# Fitting a nanobody to bacterial cytidine deaminase

This site on bacterial cytidine deaminase posed a mixed chemical problem. A helix offered hydrophobic side chains scattered among charged ones, while a neighbouring loop presented polar groups that would need hydrogen-bond partners once covered.

Target sequence: MIKQEDKLKLVSKAIEAFHNAYAPYSNFKVGSALLMKNGEIILGANIENCAYGPSNCAERSALFSAYSQGYTKNDISMIAVVTDTPRASTPCGVCRQVIAELMSKDCPIILSNLDQSDIRETDIEKLLPDSFVLS

Starting nanobody: QVQLVESGGGLVQAGGSLRLSCGASGTSFKYHAMGWYRQASGKQRELVASIDIYGYAYYADSVKGRFTISRDNAKNTVYLQMNSLKPEDTAVYYCKANRWYDGEVTVYWGQGTQVTVSS

Backbone model:
């Protein structure tokens, strides 16, 4: 069982990642942090591109880094995502599809704004019901 | 009843410094993420700096390198050290405390303290 202190600590690490965002075109910065079952934390931040299409969200940055390091979905305990918004923002549709494939369906997704005045716990089944899957 | 009280505001010349304090009654700050917001006349309230329960801080780009947020949980107080003040820093500054517990966030605001920076 994941304790509330562990969730808050991961949100704090996502704030750390937020500072590494490269978002000169939208000025919309996002930080994320993955907690692995072995206790490791992998950070991600959104990285924009002037061609727009090659832009990469914070959630994908963290997940792709984890998989590139040899982790798989069964190694992930939870993800935290932090945005500089009045209320916690939810992942975009592309990031929801990536989460749906790369994380277990029951993995907690913790969403927070920067000052932690709005924190929401959810999962991918709530965010993307009946998601696209190849059999 | 939880109350947040800001102090330390006032009039200062450009280039000067002020230290804002936010004290609480009715709760302990050690479980709260704390923030300073400011609102200039006719503008929207904006986040200036925040600090979580682990001491990790965020700063708005407009104040980064000039302002420092800190907390003293033993004194139940959060501070905003404001250096190299500019006229555009003129605003009412508000303290905010947030606690996530049992699936809900409880939010408290202070009443605000005026900071005026003269050229």
């Amino acid at each position: 069982m994941i304790k509330q202190e562990d969730k808050l600590k991961l949100v704090s690490k996502a704030i750390e990642a937020f500072h590494n965002a490269y978002a000169p075109y939208s000025n919309f910065k996002v930080g994320s942090a993955l907690l692995m079952k072995n206790g490791e934390i992998i950070l991600g931040a959104n990285i924009e591109n002037c061609a727009y299409g090659p832009s990469n969200c914070a959630e994908r940055s963290a997940l792709f880094s984890a998989y590139s390091q040899g982790y798989t979905k069964n190694d992930i305990s939870m993800i935290a995502v932090v945005t500089d918004t009045p209320r916690a923002s939810t992942p975009c549709g592309v990031c929801r599809q990536v989460i749906a494939e790369l994380m277990s369906k029951d993995c907690p997704i913790i969403l927070s704004n920067l000052d932690q005045s709005d924190i929401r716990e959810t999962d991918i089944e709530k965010l993307l019901p009946d998601s696209f899957v190849l059999s | 009843q939880v109350q947040l009280v800001e102090s330390g505001g006032g009039l200062v010349q450009a280039g000067g410094s002020l230290r804002l304090s936010c004290g609480a009654s009715g709760t302990s700050f050690k479980y709260h993420a704390m923030g300073w917001y400011r609102q200039a006349s006719g503008k929207q309230r904006e986040l200036v700096a925040s600090i979580d329960i682990y001491g990790y801080a965020y700063y708005a780009d407009s104040v980064k390198g000039r302002f420092t947020i800190s907390r003293d949980n033993a004194k139940n107080t959060v501070y905003l050290q404001m250096n190299s003040l500019k006229p555009e820093d003129t605003a009412v500054y508000y303290c905010k405390a947030n606690r996530w517990y049992d699936g809900e966030v409880t939010v408290y605001w202070g009443q605000g303290t005026q900071v005026t920076v003269s050229s």

All structures and binding effects described here were computed by a predictive model, not measured at the bench. Residues are numbered sequentially along each chain, without an antibody numbering scheme. Each mutant was made from, and compared with, the best design so far, called the working design.

## Y56E

Y56E, in CDR2, was predicted to stabilize the complex and was carried forward. The tyrosine had rested against the target's I15, E16 and H19. Glutamate still touched I15 and E16 and formed a hydrogen bond to H19, while binder Y54 gained contact with target S12. These gains may have outweighed the repulsion from E16.

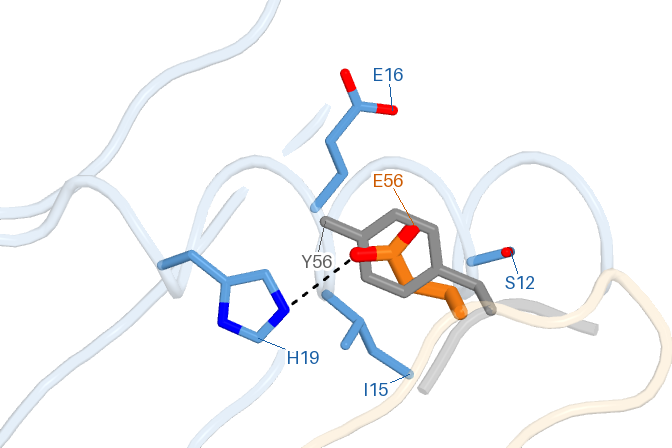
Y56E, with the old side chain in gray, the new one in orange and target residues S12, I15, E16 and H19 in blue. Dashes in these pictures mark polar contacts in a single prediction; the text counts only contacts that most of the models share.

## E56H and W100V

The mutant combining E56H with W100V in CDR3 underperformed badly in silico. It could not be placed reliably on the target, so its contacts were unknown. Tryptophan had covered target Q4, K7, L8 and I119, probably too broad a patch for valine, but the newly acquired glutamate was removed too.

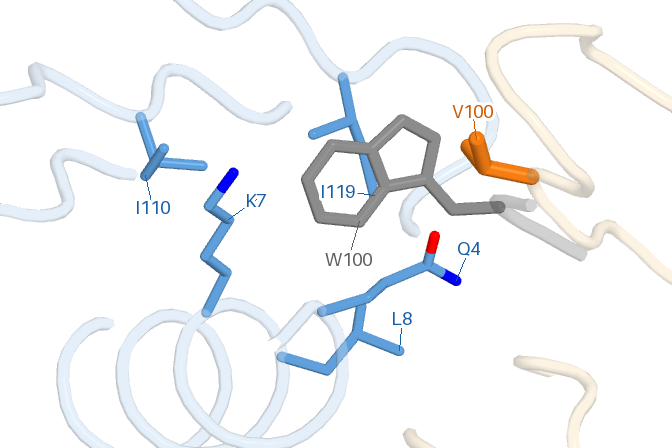
W100V, laid onto the earlier pose beside target Q4, K7, L8 and I119.

## Y58H, N98F and D102E

Together, Y58H, N98F and D102E were predicted to destabilize the complex greatly, and no trustworthy pose emerged. In CDR2, Y58 had lain against target F18 and L114. In CDR3, N98 had hydrogen-bonded to target D115, and the D102 backbone to target Q4. Phenylalanine cannot reproduce an amide's hydrogen bonds, which was one possible cause.

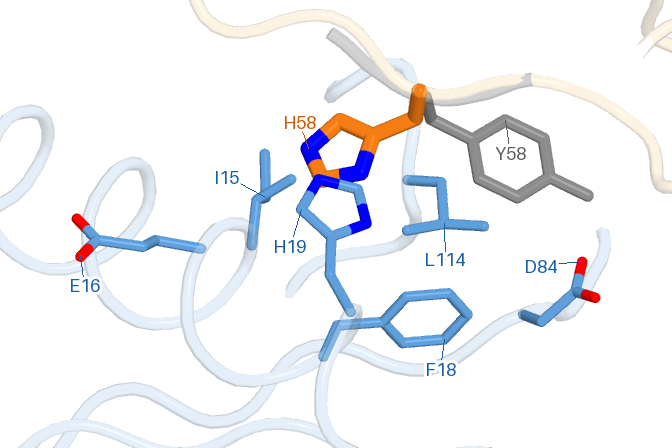
Y58H, overlaid on the earlier pose near target F18, H19 and L114.

## G103L

G103L, in CDR3, underperformed by a wide margin in silico and left the binding geometry unresolved. Glycine had made no consistent contact with the target, so lost contacts did not explain this. The loop may need a backbone shape that glycine adopts more easily than leucine.

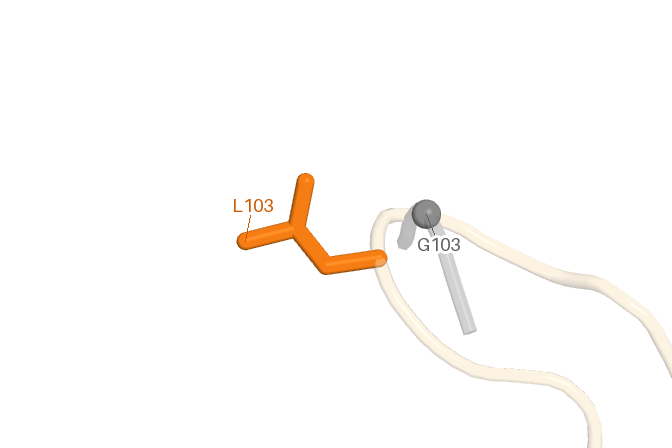
G103L on the earlier pose, with no target residue near enough to draw.

## D52E, Y54W and N98L

For D52E, Y54W and N98L, the prediction was a strongly destabilized complex with no dependable pose. In CDR2, D52 had hydrogen-bonded to target S12, and Y54 to the backbone of target E5. Leucine also removed the binder amide facing target D115. With several polar anchors altered at once, none could be singled out.

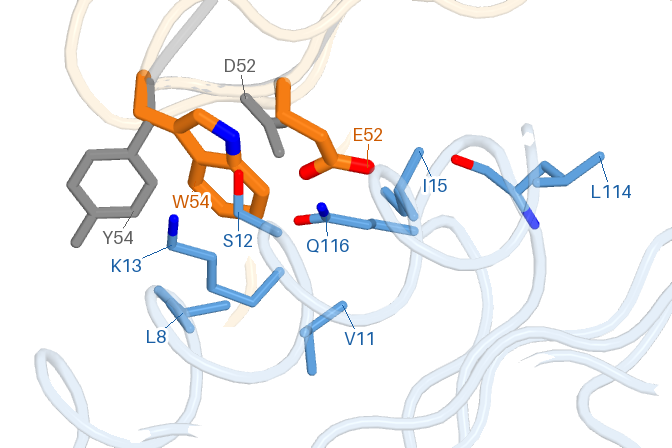
Y54W and D52E, laid onto the earlier pose near target L8, S12, I15 and Q116.

## D52E, E56Y and G103S

The mutant carrying D52E, E56Y and G103S heavily underperformed in silico, and its placement was uncertain. E56Y only restored the starting tyrosine, so it seemed an insufficient explanation. Lengthening the acid that bonded to target S12, or replacing the CDR3 glycine, was a likelier cause.

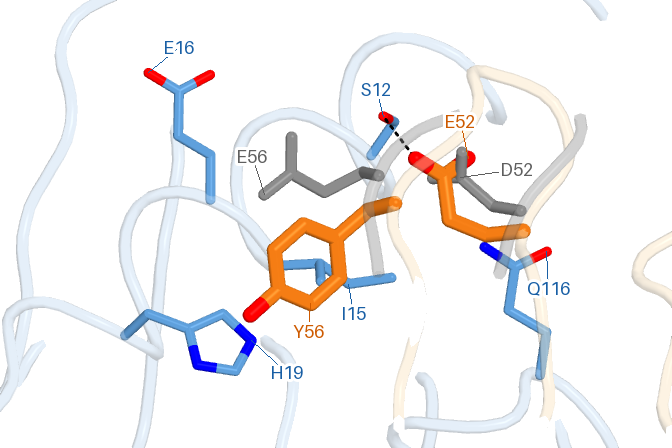
E56Y and D52E with target S12, I15, E16, H19 and Q116.

## Y58W and W100F

Y58W with W100F was predicted to destabilize the complex severely, leaving no clear binding mode. Both positions stayed aromatic, but the ring facing target F18 and L114 grew while the one facing target L8 and I119 shrank. Ring size or shape apparently mattered in at least one place.

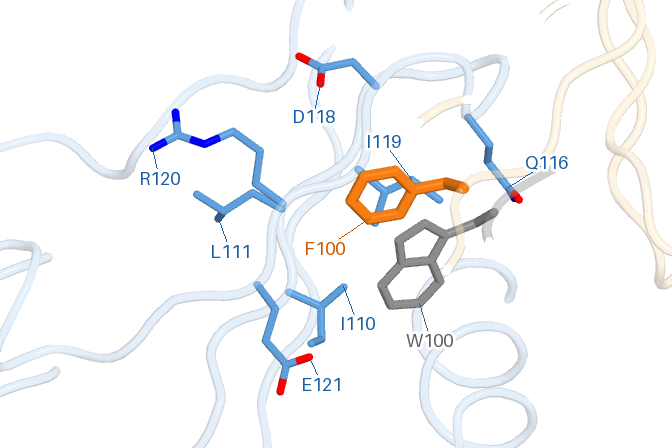
W100F, overlaid on the earlier pose near target Q116, D118, I119 and E121.

## S50G

The framework substitution S50G left predicted stability about the same and was not kept. The binder's S50 and L47 contacts with target D115 disappeared, as did the bond from binder K96 to target S117. Binder Y58 left target F18 and hydrogen-bonded to the backbone of target L114 and D115, possibly compensating.

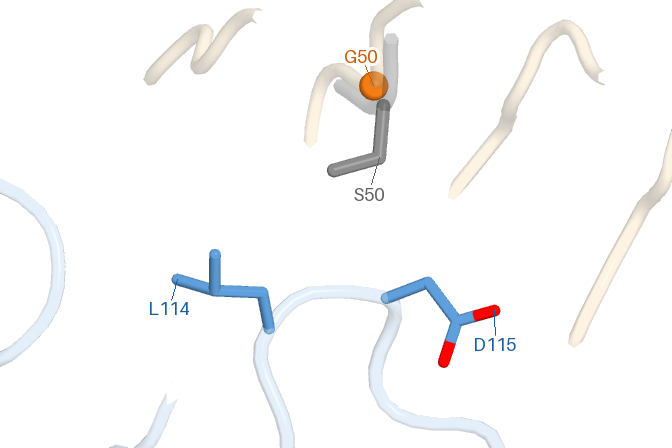
S50G beside target L114 and D115.

## Y54K, Y58F and W100F

With Y54K, Y58F and W100F, the nanobody underperformed sharply in silico and had no credible pose. Lysine replaced a ring that had covered target L8, K9 and S12, and Y58F removed a hydroxyl. W100F had now appeared in two poor mutants, which suggested a cost without isolating it.

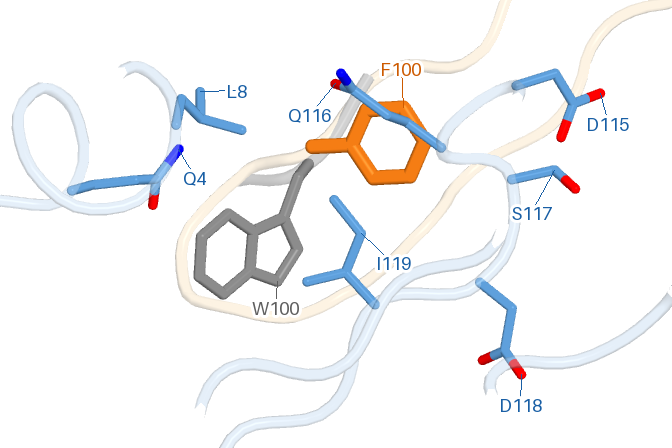
W100F, placed on the earlier pose near target Q4, L8, Q116 and I119.

## S50N and V105Y

Pairing S50N with V105Y was predicted to destabilize the complex greatly. Serine had touched target D115, and the CDR3 valine had fitted against target S117, D118 and I119. Larger side chains may have crowded this stretch, although the modelled pose was too uncertain to show it.

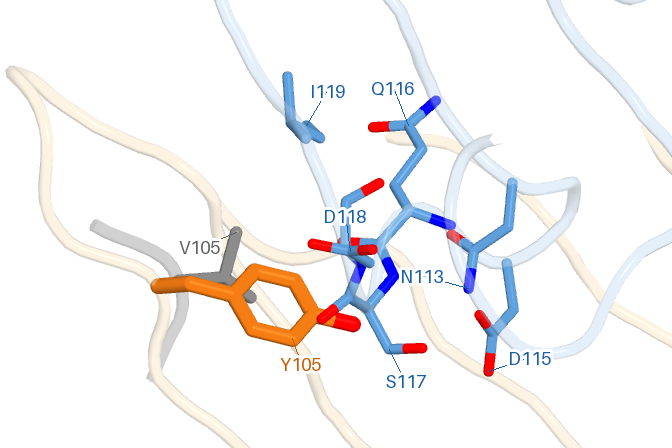
V105Y, laid onto the earlier pose beside target S117, D118 and I119.

## N98I and V105L

N98I plus V105L underperformed drastically in silico, with no reliable placement. Isoleucine could not supply asparagine's side-chain hydrogen bonds to target D115, and leucine added bulk near target I119. Every hydrophobic replacement of binder N98 had fared poorly, though always alongside other substitutions.

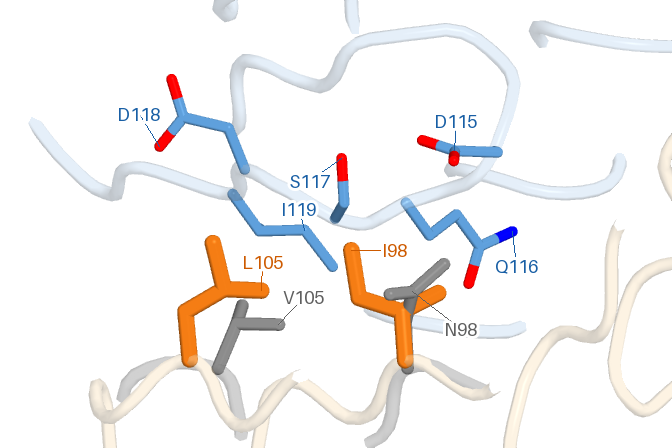
V105L and N98I, overlaid on the earlier pose along target D115 to I119.

## K30S and H32N

The CDR1 mutant with K30S and H32N outperformed in silico and became the working design. Neither original residue had engaged the target consistently, and neither did the new serine. Asparagine, however, touched target L8 and hydrogen-bonded to both the backbone and side chain of target Q116, which also gained a bond from binder D52.

This network plausibly outweighed the losses, which included one bond from binder N98 to target D115 and another from binder D102 to target Q4. The contacts pointed to H32N, but a contribution from K30S could not be excluded.

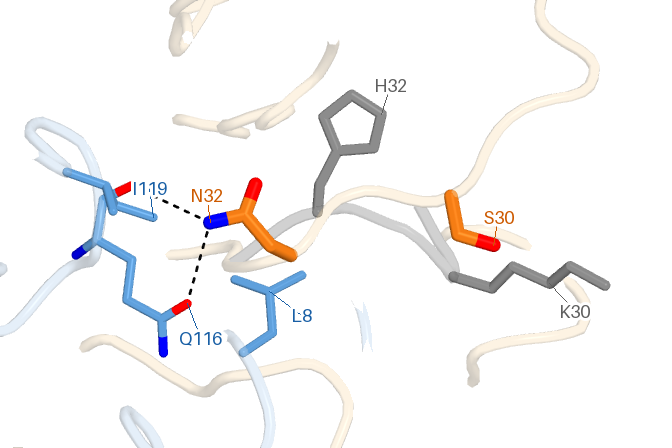
H32N and K30S with target L8, Q116 and I119.

## V107Q

V107Q, in CDR3, made little difference in silico, and the working design stayed as it was. Valine had only grazed target S117. Glutamine made fuller contact, and binder L47 returned to target D115, but the added contact brought no evident benefit.

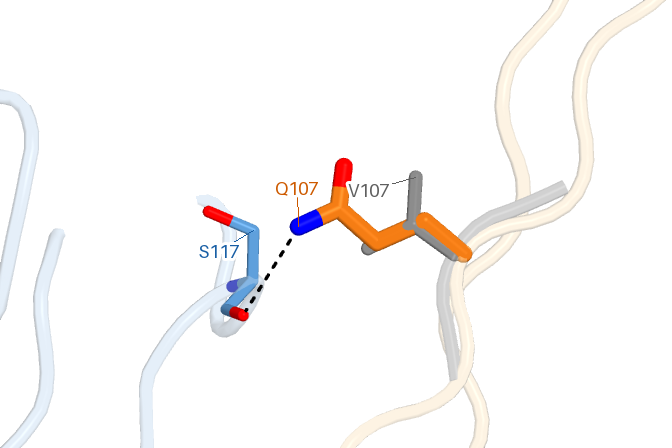
V107Q beside target S117.

## Y54W, E56T and V107N

Y54W, E56T and V107N together were predicted to leave stability roughly unchanged and were not adopted. Tryptophan still covered target L8, K9 and S12 but lost the bond to target E5. Threonine bonded to target S12 instead of H19 and avoided the like charge of E16, while asparagine bonded to the backbone of target S117. Gains and losses may have cancelled.

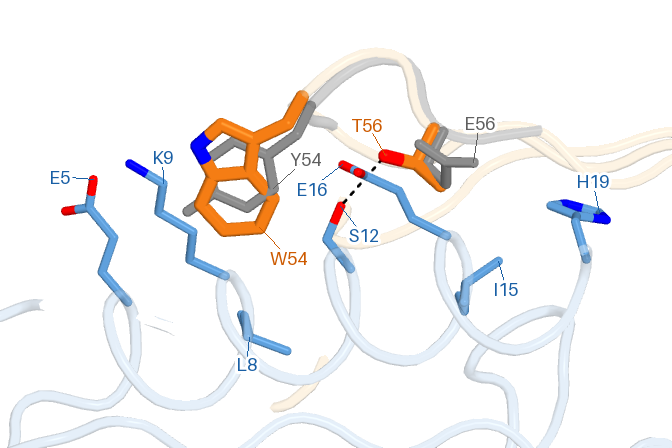
Y54W and E56T along target E5, L8, K9, S12, I15, E16 and H19.

## D52V and V107Y

D52V with V107Y was predicted to destabilize the complex strongly. Valine touched target D115 and Q116 but gave up aspartate's hydrogen bonds to target S12 and Q116, and binder Y37 lost its bond to D115. The new tyrosine bonded to the backbone of target S117. Since binder position 107 had tolerated other residues, a nonpolar valine amid polar partners was the likelier problem.

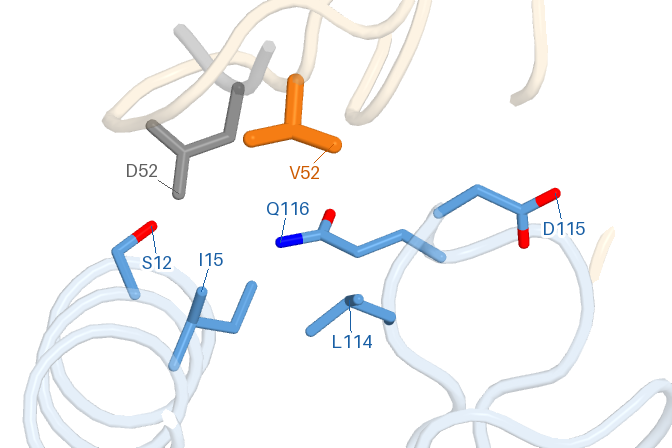
D52V among target S12, I15, L114, D115 and Q116.

## A57P, Y101E and V107Q

The combination of A57P, Y101E and V107Q outperformed in silico, and all three entered the working design. The contacts explained little. Proline kept alanine's backbone bond to target H19, glutamate skimmed target Q4 as tyrosine had, and glutamine met target S117. Because V107Q alone had been neutral, the gain may have involved proline stiffening CDR2 or the added charge in CDR3.

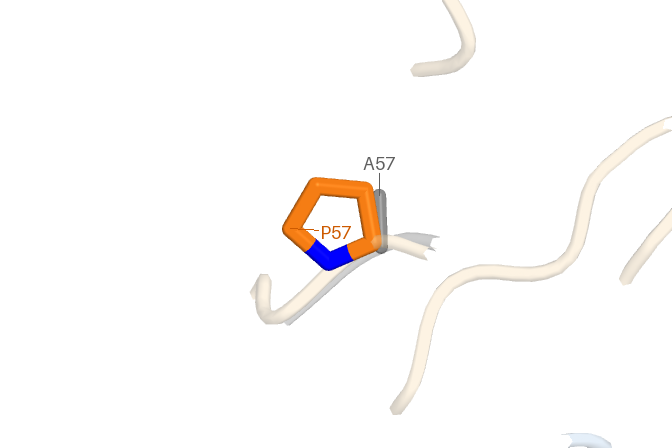
A57P, with no target residue near enough to draw.

## N32V and E56T

N32V with E56T was predicted to destabilize the complex and was dropped. Valine stayed against target L8 but lost the hydrogen bonds to target Q116. Threonine again exchanged target H19 for S12. That exchange had occurred in a neutral mutant, so losing the CDR1 amide was the more probable cause.

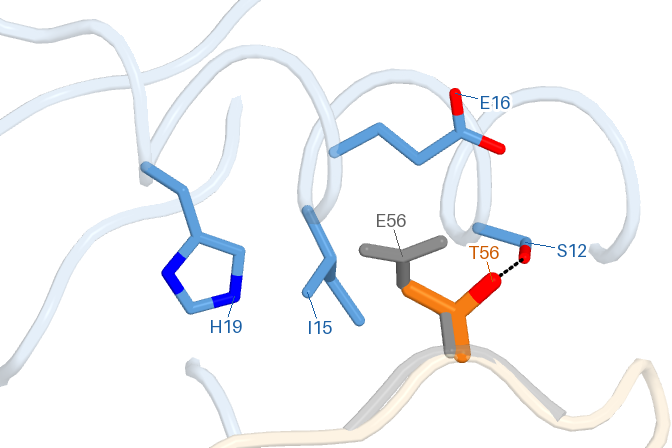
E56T with target S12, I15, E16 and H19.

## The final design and what the target favored

The best design carried K30S, H32N, Y56E, A57P, Y101E and V107Q. It far outperformed the starting nanobody in silico, and its interface was predicted with confidence.

Final nanobody: QVQLVESGGGLVQAGGSLRLSCGASGTSFSYNAMGWYRQASGKQRELVASIDIYGEPYYADSVKGRFTISRDNAKNTVYLQMNSLKPEDTAVYYCKANRWEDGEVTQYWGQGTQVTVSS

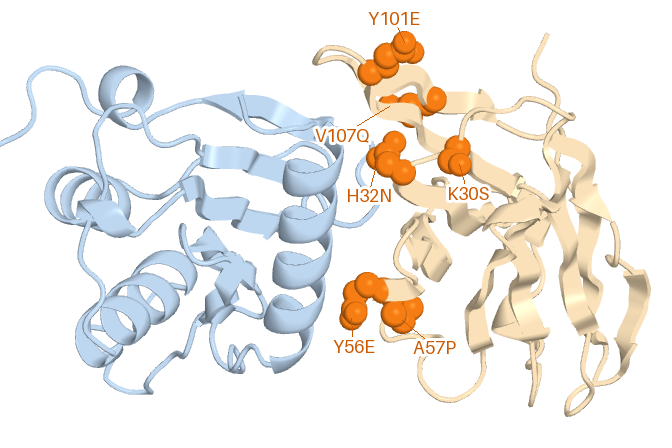
The whole final complex, with the target in pale blue, the binder in pale orange and side chains that differ from the start as orange spheres.

At the target's D115 and Q116, the predictions favored compact polar partners and a countercharge. The binder's N32 bonded to Q116, its Y37 and N98 bonded to D115, and its K96 formed a salt bridge with that aspartate.

Along the helix, they favored a short acid at binder position 52 facing target S12, and glutamate over tyrosine at 56 facing target H19. Aromatic rings covered the hydrophobic patches: binder Y54 on target L8, binder Y58 on target F18 and L114, and binder W100 across target L8 and I119.

The predictions argued against replacing binder G103 with leucine. Less directly, because the substitutions came in groups, they disfavored hydrophobic residues at binder positions 32, 52 and 98, a smaller side chain at 100, and extra bulk at 50 or 105.